Editing a nanobody against a bacterial YCII-related protein

A tryptophan on a helix, with a histidine beside it, marked the site where this nanobody met its target, a bacterial YCII-related domain-containing protein. Nothing here was measured: the structures were predicted, and every judgment about binding was drawn from them.

Target sequence: MPVYVITYEHPNEAGWHEHLGPHIDWLRAQLSDGSLLASGPLTDASQKEALLIINAPDRTVLDTLIRKDPYATEGLIENMVVREWDPIFGAFNEHSSMPG

Starting nanobody: QVQLVESGGGSVQAGGSLRLSCAASGYTFRIFYAGWFRQAPGKEREGVAALSSSYGSTYYADSVKGRFTVSLDNAKNTVYLQMNSLKPEDTALYYCAAYIIILPPGGQNTLELYWGQGTQVTVSA

Backbone model:
Amino acid sequence: MPVYVITYEHPNEAGWHEHLGPHIDWLRAQLSDGSLLASGPLTDASQKEALLIINAPDRTVLDTLIRKDPYATEGLIENMVVREWDPIFGAFNEHSSMPG
Amino acid sequence: QVQLVESGGGSVQAGGSLRLSCAASGYTFRIFYAGWFRQAPGKEREGVAALSSSYGSTYYADSVKGRFTVSLDNAKNTVYLQMNSLKPEDTALYYCAAYIIILPPGGQNTLELYWGQGTQVTVSA
């Protein structure tokens, strides 16, 4: 099952603060069902950025999950980049095409 | 398990100052986001000030901007709210709230919401 690396910016501070709670609820749901592998801020970026690592069957399912994020529904996400990733080494190796 | 304990509430005359403290204690955790909320009798609870530890940014409600300052002392795991130029309309029960990263041995980190018990601030005319 593919692993996706997503980065995005959320420059609207008031909106970020207002919707943080519902956003965390969405993150927890994805953690509980096993689709969210990692989430966190990118602390060295010039803009407020976040990274998500999501395991999903394909890009269509991934896009559906992201559209349910309260940050997405409130229009707070900018400059989103989605890349497919094969974690052949390290802590995420069990999700690789080459586990072991 | 993390516990949040507020202190520093009390009574003050208008124009005065108070500093609220919110100490987090527990086993192996980090503060991700912390803030202060308040609720006056008969009113909805409102966010007052907040701080993101990761981005280092702060947010203030318009009603307190320029008068209140939120800060975090990482060494003490304590969130502060410095309240200056207090007005009678600032009278409320003040709550500390924090999203805290729990770092369990041999498990995945989780992000949990914690609330303090509240501390009363009363500002007389």
């Amino acid at each position: 099952m593919p692993v996706y690396v997503i980065t995005y910016e959320h420059p609207n501070e008031a909106g970020w603060h207002e919707h943080l709670g519902p956003h965390i609820d969405w993150l927890r749901a994805q953690l509980s069902d096993g689709s969210l592998l990692a989430s966190g801020p990118l602390t060295d970026a010039s803009q407020k950025e976040a990274l998500l690592i999501i395991n999903a069957p394909d890009r269509t399912v991934l896009d559906t999950l992201i559209r349910k994020d309260p940050y997405a529904t409130e229009g707070l996400i900018e400059n989103m980049v989605v890349r497919e990733w094969d974690p052949i080494f390290g802590a995420f190796n069990e999700h690789s095409s080459m586990p072991g | 398990q993390v516990q949040l304990v507020e202190s520093g509430g009390g009574s003050v005359q208008a124009g005065g100052s108070l500093r609220l403290s919110c100490a987090a204690s527990g086993y192996t955790f980090r503060i991700f986001y912390a803030g202060w909320f308040r609720q006056a009798p008969g009113k909805e609870r409102e966010g007052v000030a907040a701080l993101s530890s990761s981005y280092g940014s702060t947010y203030y409600a318009d009603s307190v901007k320029g008068r209140f300052t939120v800060s975090l002392d990482n060494a003490k795991n304590t969130v502060y709210l410095q309240m200056n130029s207090l007005k009678p309309e600032d009278t409320a029960l003040y709550y500390c709230a924090a999203y805290i990263i729990i770092l369990p041995p041999g498990g995945q980190n989780t992000l949990e919401l914690y609330w303090g018990q509240g501390t009363q601030v009363t500002v007389s005319a």

Numbering runs sequentially along each chain, not by an antibody scheme. The nanobody's Y33 in CDR1 and Y55 in CDR2 both lay against target W16, while CDR3 reached along the helical surface to I24 and R28. Each variant was built on the baseline, the best design so far. Edited residues always belong to the nanobody, and the residues they touch to the target.

The first variant was F32T/S57R/Y99V/E112H. F32 had grazed P41, S57 had brushed E13 and K48, Y99 had covered L20, G21 and I24, and E112 had formed a salt bridge with R28. Predicted affinity decreased, and no reliable pose emerged. Losing the charge pair and the tyrosine ring may both have contributed.

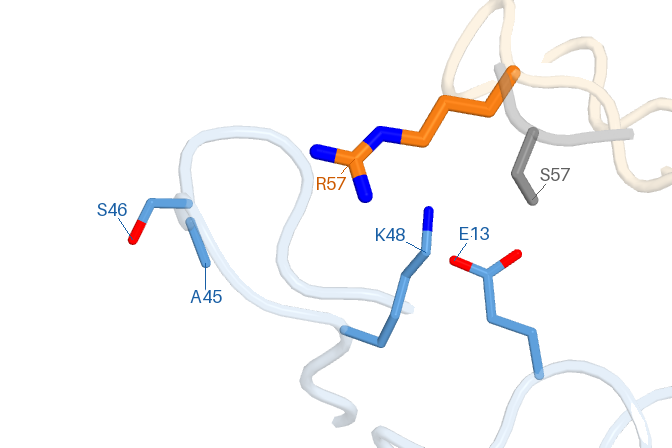
S57R near target E13 and K48, with the old side chain gray, the new one orange and target residues blue. In every panel, a dashed line is a polar contact in that particular model; only those that persist from model to model count as bonds in the text.

Y33L/S54D altered a tyrosine that lay across W16, H17 and L20 and hydrogen-bonded to H17, plus a serine resting on P41. The pair lowered predicted affinity and left the docking uncertain. Leucine cannot make that bond, and aspartate may be uncomfortable against proline's nonpolar ring.

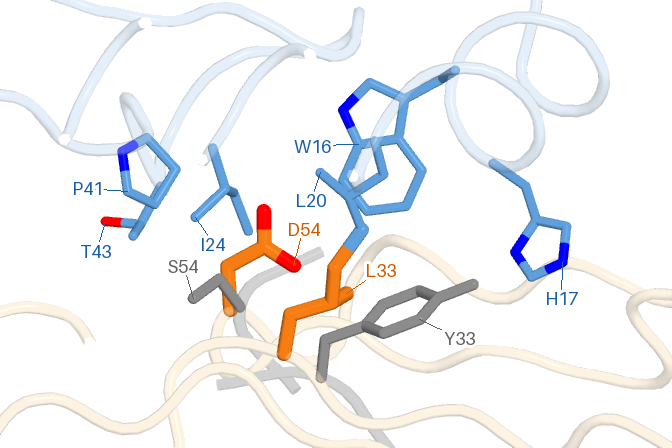
Y33L and S54D with target W16, H17, L20 and P41.

Y33F removed only the hydroxyl that bonded to H17. Predicted affinity fell, with no dependable placement, suggesting that the ring alone did not do the tyrosine's whole job.

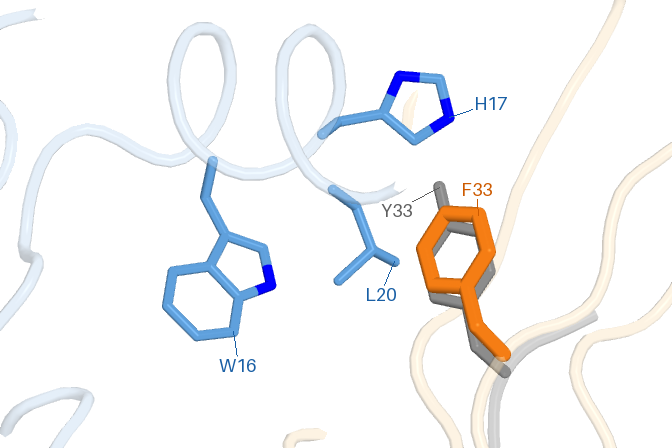
Y33F beside target W16, H17 and L20.

In F32M/Y59F, the old residues had skimmed P41 and leaned on A14 and H17, respectively. The result was a decrease in predicted affinity. The complex was too uncertain to implicate either edit.

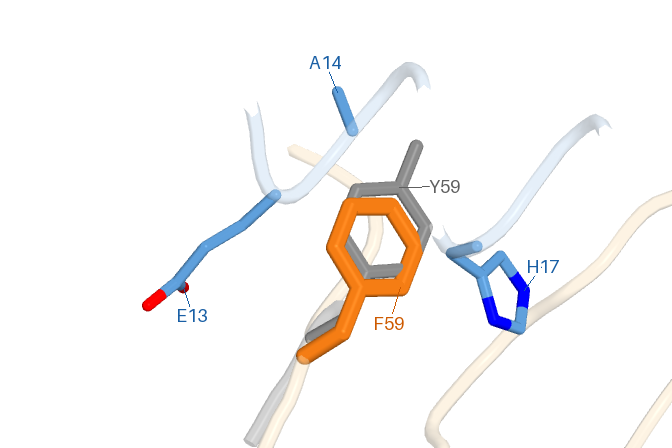
Y59F near target E13, A14 and H17.

Y33W/S52V/L111F/L113I changed the partner of H17, a serine against W16, and two CDR3 leucines. L111 had touched I24 and bonded to R28 through its backbone, while L113 had just reached R28. Predicted affinity went down, and the pose was unresolved. Larger side chains may have crowded the helical face.

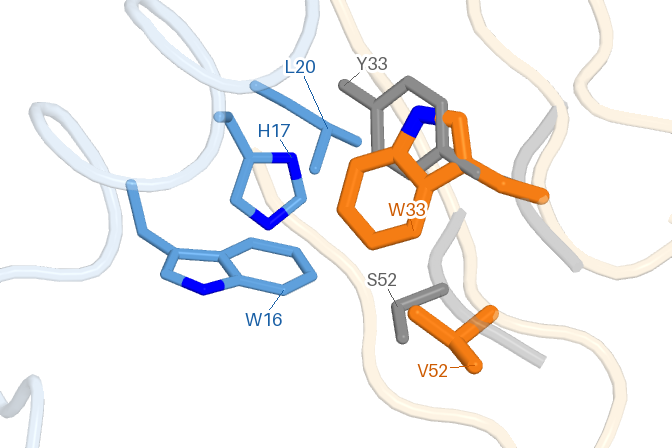
Y33W and S52V with target W16, H17 and L20.

S54R/Y99F replaced the serine on P41 and took the hydroxyl from the ring over L20, G21 and I24. Predicted affinity decreased. Without a trustworthy pose, the cause remained open.

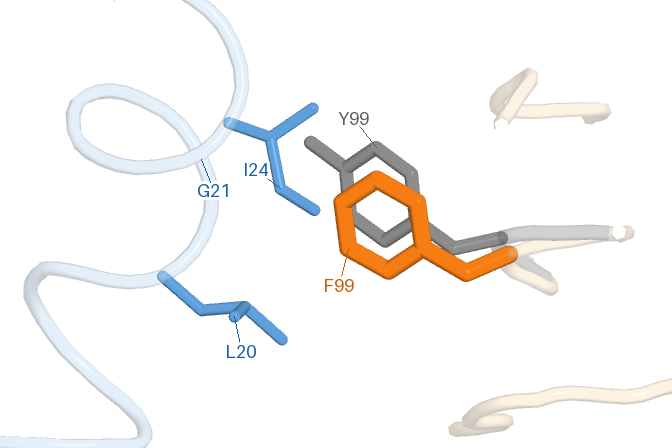
Y99F overlaid on the baseline pose, with target L20, G21 and I24.

Y33N put a small amide where the ring had spanned W16, H17 and L20. This reduced predicted affinity and gave no convincing complex. Asparagine can hydrogen-bond, but probably lacked the reach and surface of tyrosine.

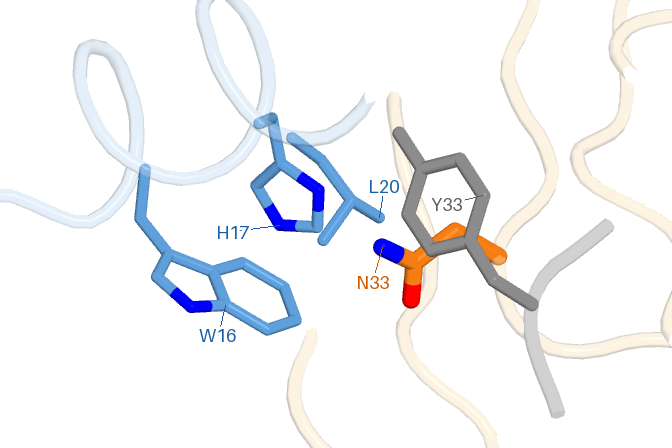
Y33N beside target W16, H17 and L20.

Next came Y55I/Y99H. Y55 had nestled among H10, W16, P41 and K48, hydrogen-bonding to H10 and the backbone of E49, while Y99 had covered the patch around G21. Predicted affinity dropped, and the nanobody could not be placed reliably. Both replacements offered less surface for packing, a plausible cause.

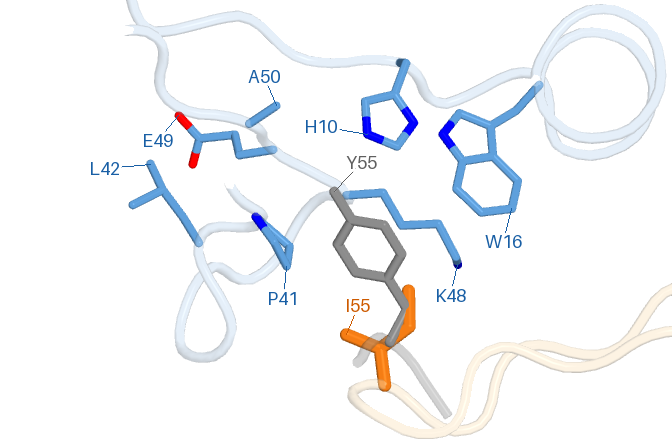
Y55I overlaid on the baseline pose, with target H10, W16, P41, K48 and E49.

Y33R/Y55V exchanged both tyrosines that touched W16. A decrease in predicted affinity followed, with no settled pose, perhaps because the tryptophan had lost both aromatic neighbors.

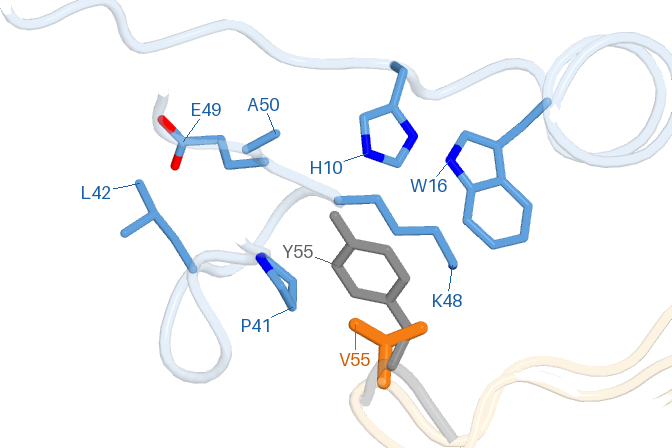
Y55V superimposed on the baseline pose, with target H10, W16, P41 and K48.

Y59M/L111I edited the tyrosine on A14 and H17 and the leucine on I24. Predicted affinity increased, and this became the baseline. M59 kept both contacts, and I111 lay against I24 and R28, though without the backbone hydrogen bond. Nanobody F32 also settled onto L20. Flexible methionine and branched isoleucine may have fitted the helical surface better, but neither was tested alone.

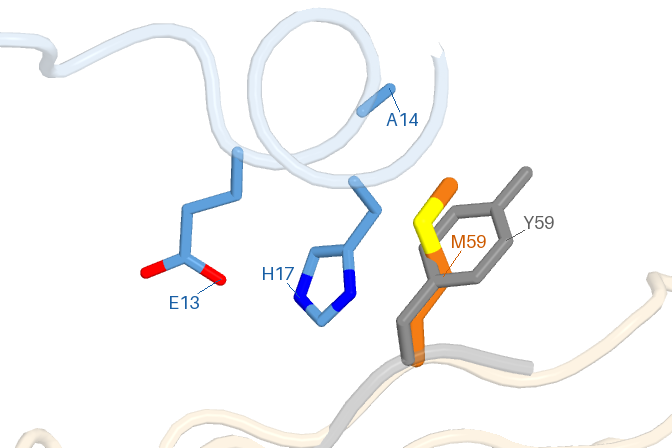
Y59M near target E13, A14 and H17.

F32L/Y33N/S54D/Y55R changed the phenylalanine on L20, the serine on P41 and both tyrosines around W16. Predicted affinity fell sharply, and no credible pose remained. Putting polar and charged groups in place of so much aromatic packing was the likely cause.

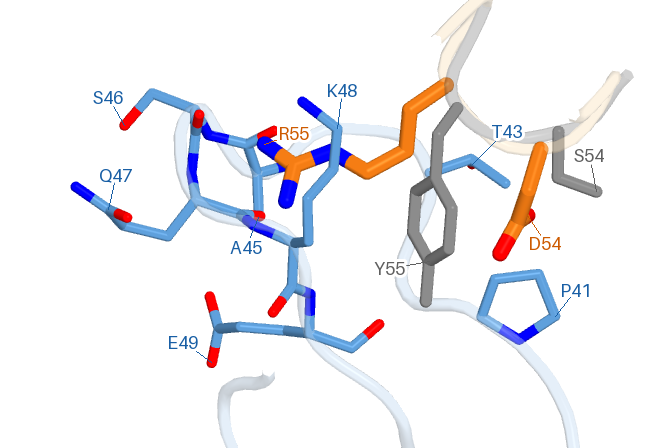
Y55R and S54D overlaid on the baseline pose, with target P41, T43, K48 and E49.

S54V made the small residue on P41 nonpolar. Predicted affinity was essentially unchanged, so the baseline kept its serine. Valine touched the same proline and added no new partner.

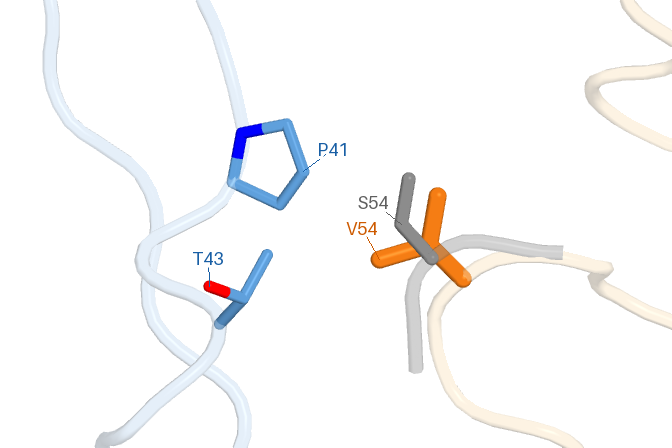
S54V beside target P41 and T43.

F32P/S54Y/Y99L/I111V altered, in order, contacts with L20, with P41, with G21 and I24, and with I24 and R28. Predicted affinity decreased as the nanobody shifted. Y54 reached P41 and T43, but P32 had no steady partner, L99 kept only I24, and V111 merely grazed R28. Nanobody framework residues W36 and F37 met H17, and G47 met E18, while S52 and Y55 left W16 and Y55 lost its bond to H10. The new contacts apparently did not make up for those surrendered.

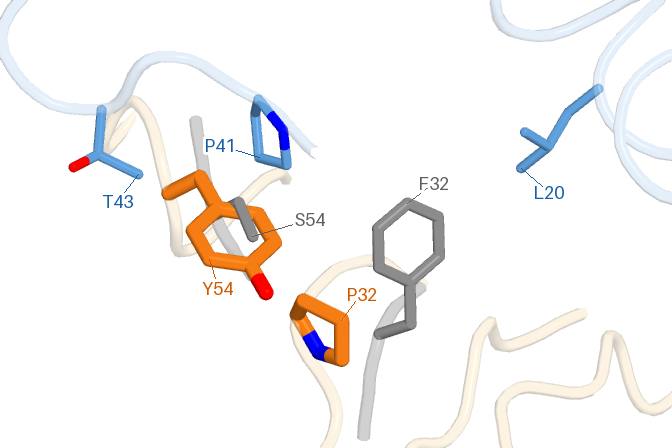
S54Y and F32P with target L20, P41 and T43.

In S52D/Y55W/N109S/E112D, S52 had touched W16, Y55 had occupied the pocket by H10, N109 had lacked a steady partner, and E112 had paired with R28. Predicted affinity rose, and all four edits were carried forward. W55 lay against H10, W16, P41, K48 and E49 without the tyrosine's hydrogen bonds. D52 stayed on W16, D112 preserved the salt bridge, and S109 brushed L31, which nanobody Q108 now contacted too. The broader indole may have filled the pocket better, although its share cannot be separated from the others.

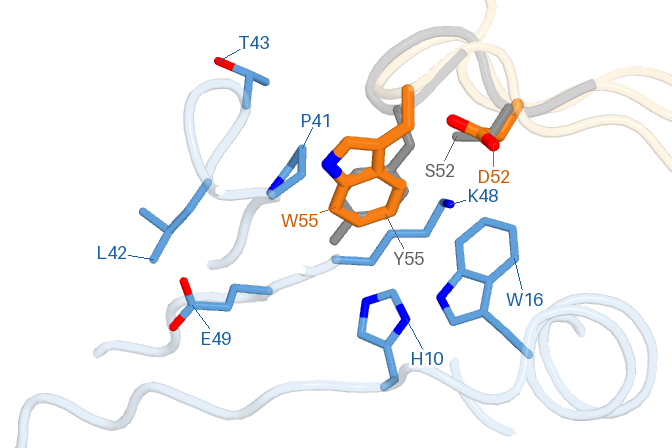
Y55W and S52D among target H10, W16, P41, K48 and E49.

Y33F/S54N/Y99V/D112Y replaced the hydrogen-bond partner of H17, the serine on P41, the ring over G21 and I24, and the acid facing R28. The decrease in predicted affinity was large, and the docking became unreliable. Removing polar anchors at both H17 and R28 probably contributed.

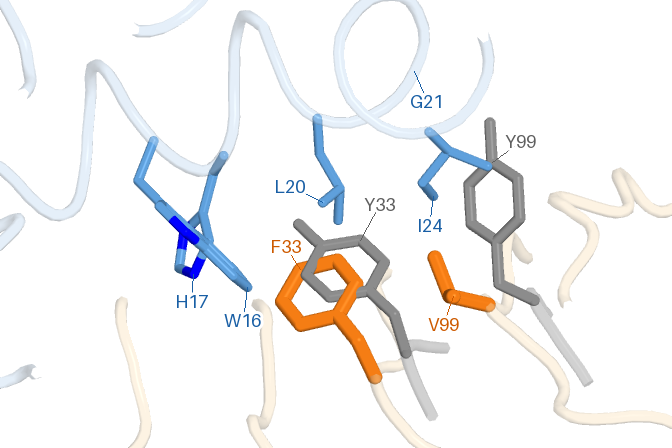
Y33F and Y99V with target W16, H17, L20, G21 and I24.

Y33F was then tried alone on this baseline, deleting the hydroxyl directed at H17. Predicted affinity decreased. F33 still lay across W16, H17 and L20, but its hydrogen bond was gone, as was one that nanobody S57 had by then formed with H17. With the packing intact, this was the clearest sign that the hydroxyl mattered, perhaps by holding the histidine in place for its other partner.

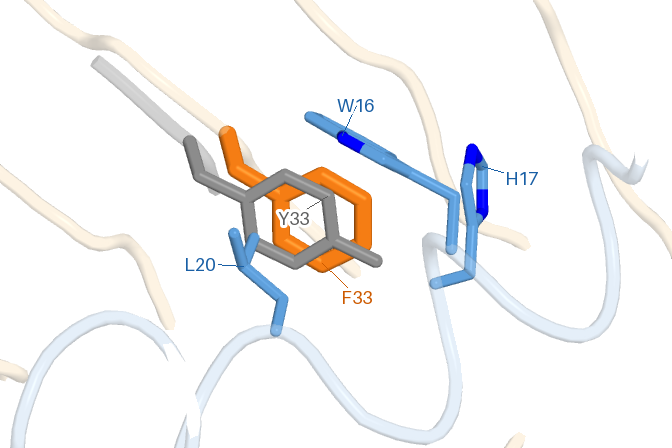
Y33F with target W16, H17 and L20.

A50Q/S109Y enlarged two residues that had only skimmed H17 and L31, respectively. Predicted affinity dropped steeply. Q50 still scarcely reached H17, and Y109 found no steady partner. These small contact changes did not explain so large a loss.

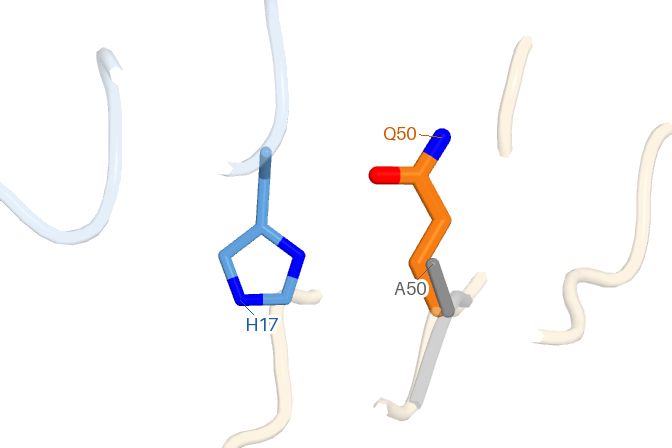
Nanobody edit A50Q near target H17.

S54V returned to the serine on P41, now flanked in its loop by D52 and W55. Predicted affinity increased, and the edit was kept. Valine still rested on P41, while nanobody F32 gained contact with W16 and S57 added a backbone hydrogen bond to H17. Since the same edit had been neutral earlier, its benefit probably depended on the intervening edits, perhaps through how the loop was seated.

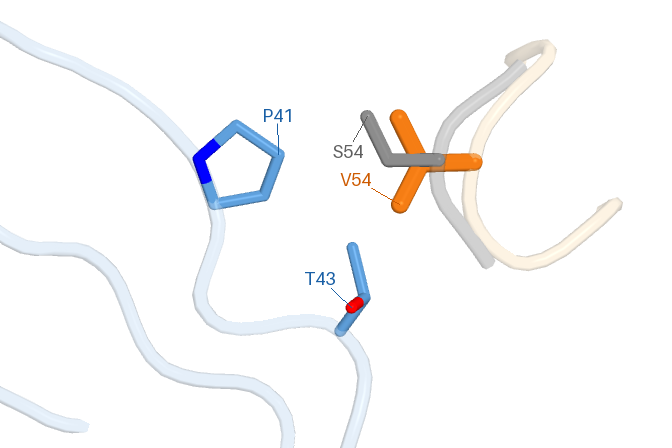
S54V with target P41 and T43.

That variant was the best overall, carrying S52D/S54V/Y55W/Y59M/N109S/L111I/E112D. Its predicted affinity was far above the start's, and its interface was modelled with moderate confidence.

Final nanobody: QVQLVESGGGSVQAGGSLRLSCAASGYTFRIFYAGWFRQAPGKEREGVAALDSVWGSTMYADSVKGRFTVSLDNAKNTVYLQMNSLKPEDTALYYCAAYIIILPPGGQSTIDLYWGQGTQVTVSA

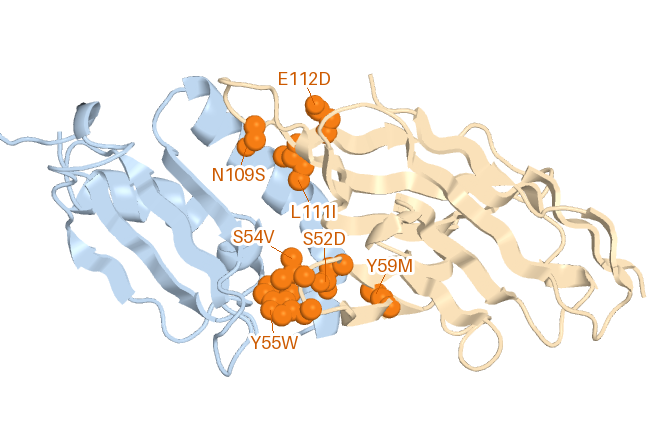
The final complex, with the target pale blue, the nanobody pale orange and side chains that differ from the start as orange spheres.

Taken together, the predictions favored aromatic rings around target W16: F32, a tyrosine at 33 whose hydroxyl reached H17, and a large ring at 55, tryptophan in the best design, against H10, P41 and K48. Along the helical face they favored Y99 over G21 and I24, an aliphatic residue at 111 on I24, and an acid at 112 to pair with R28, though these positions were only edited in combinations. Methionine at 59 and aspartate at 52 were accommodated, and valine at 54 helped only in the later setting. The changes to avoid, by these predictions, were replacing Y33, even with phenylalanine, and combinations that removed the ring at 55, the tyrosine at 99 or the charge at 112, or enlarged nanobody positions 50 and 109 together.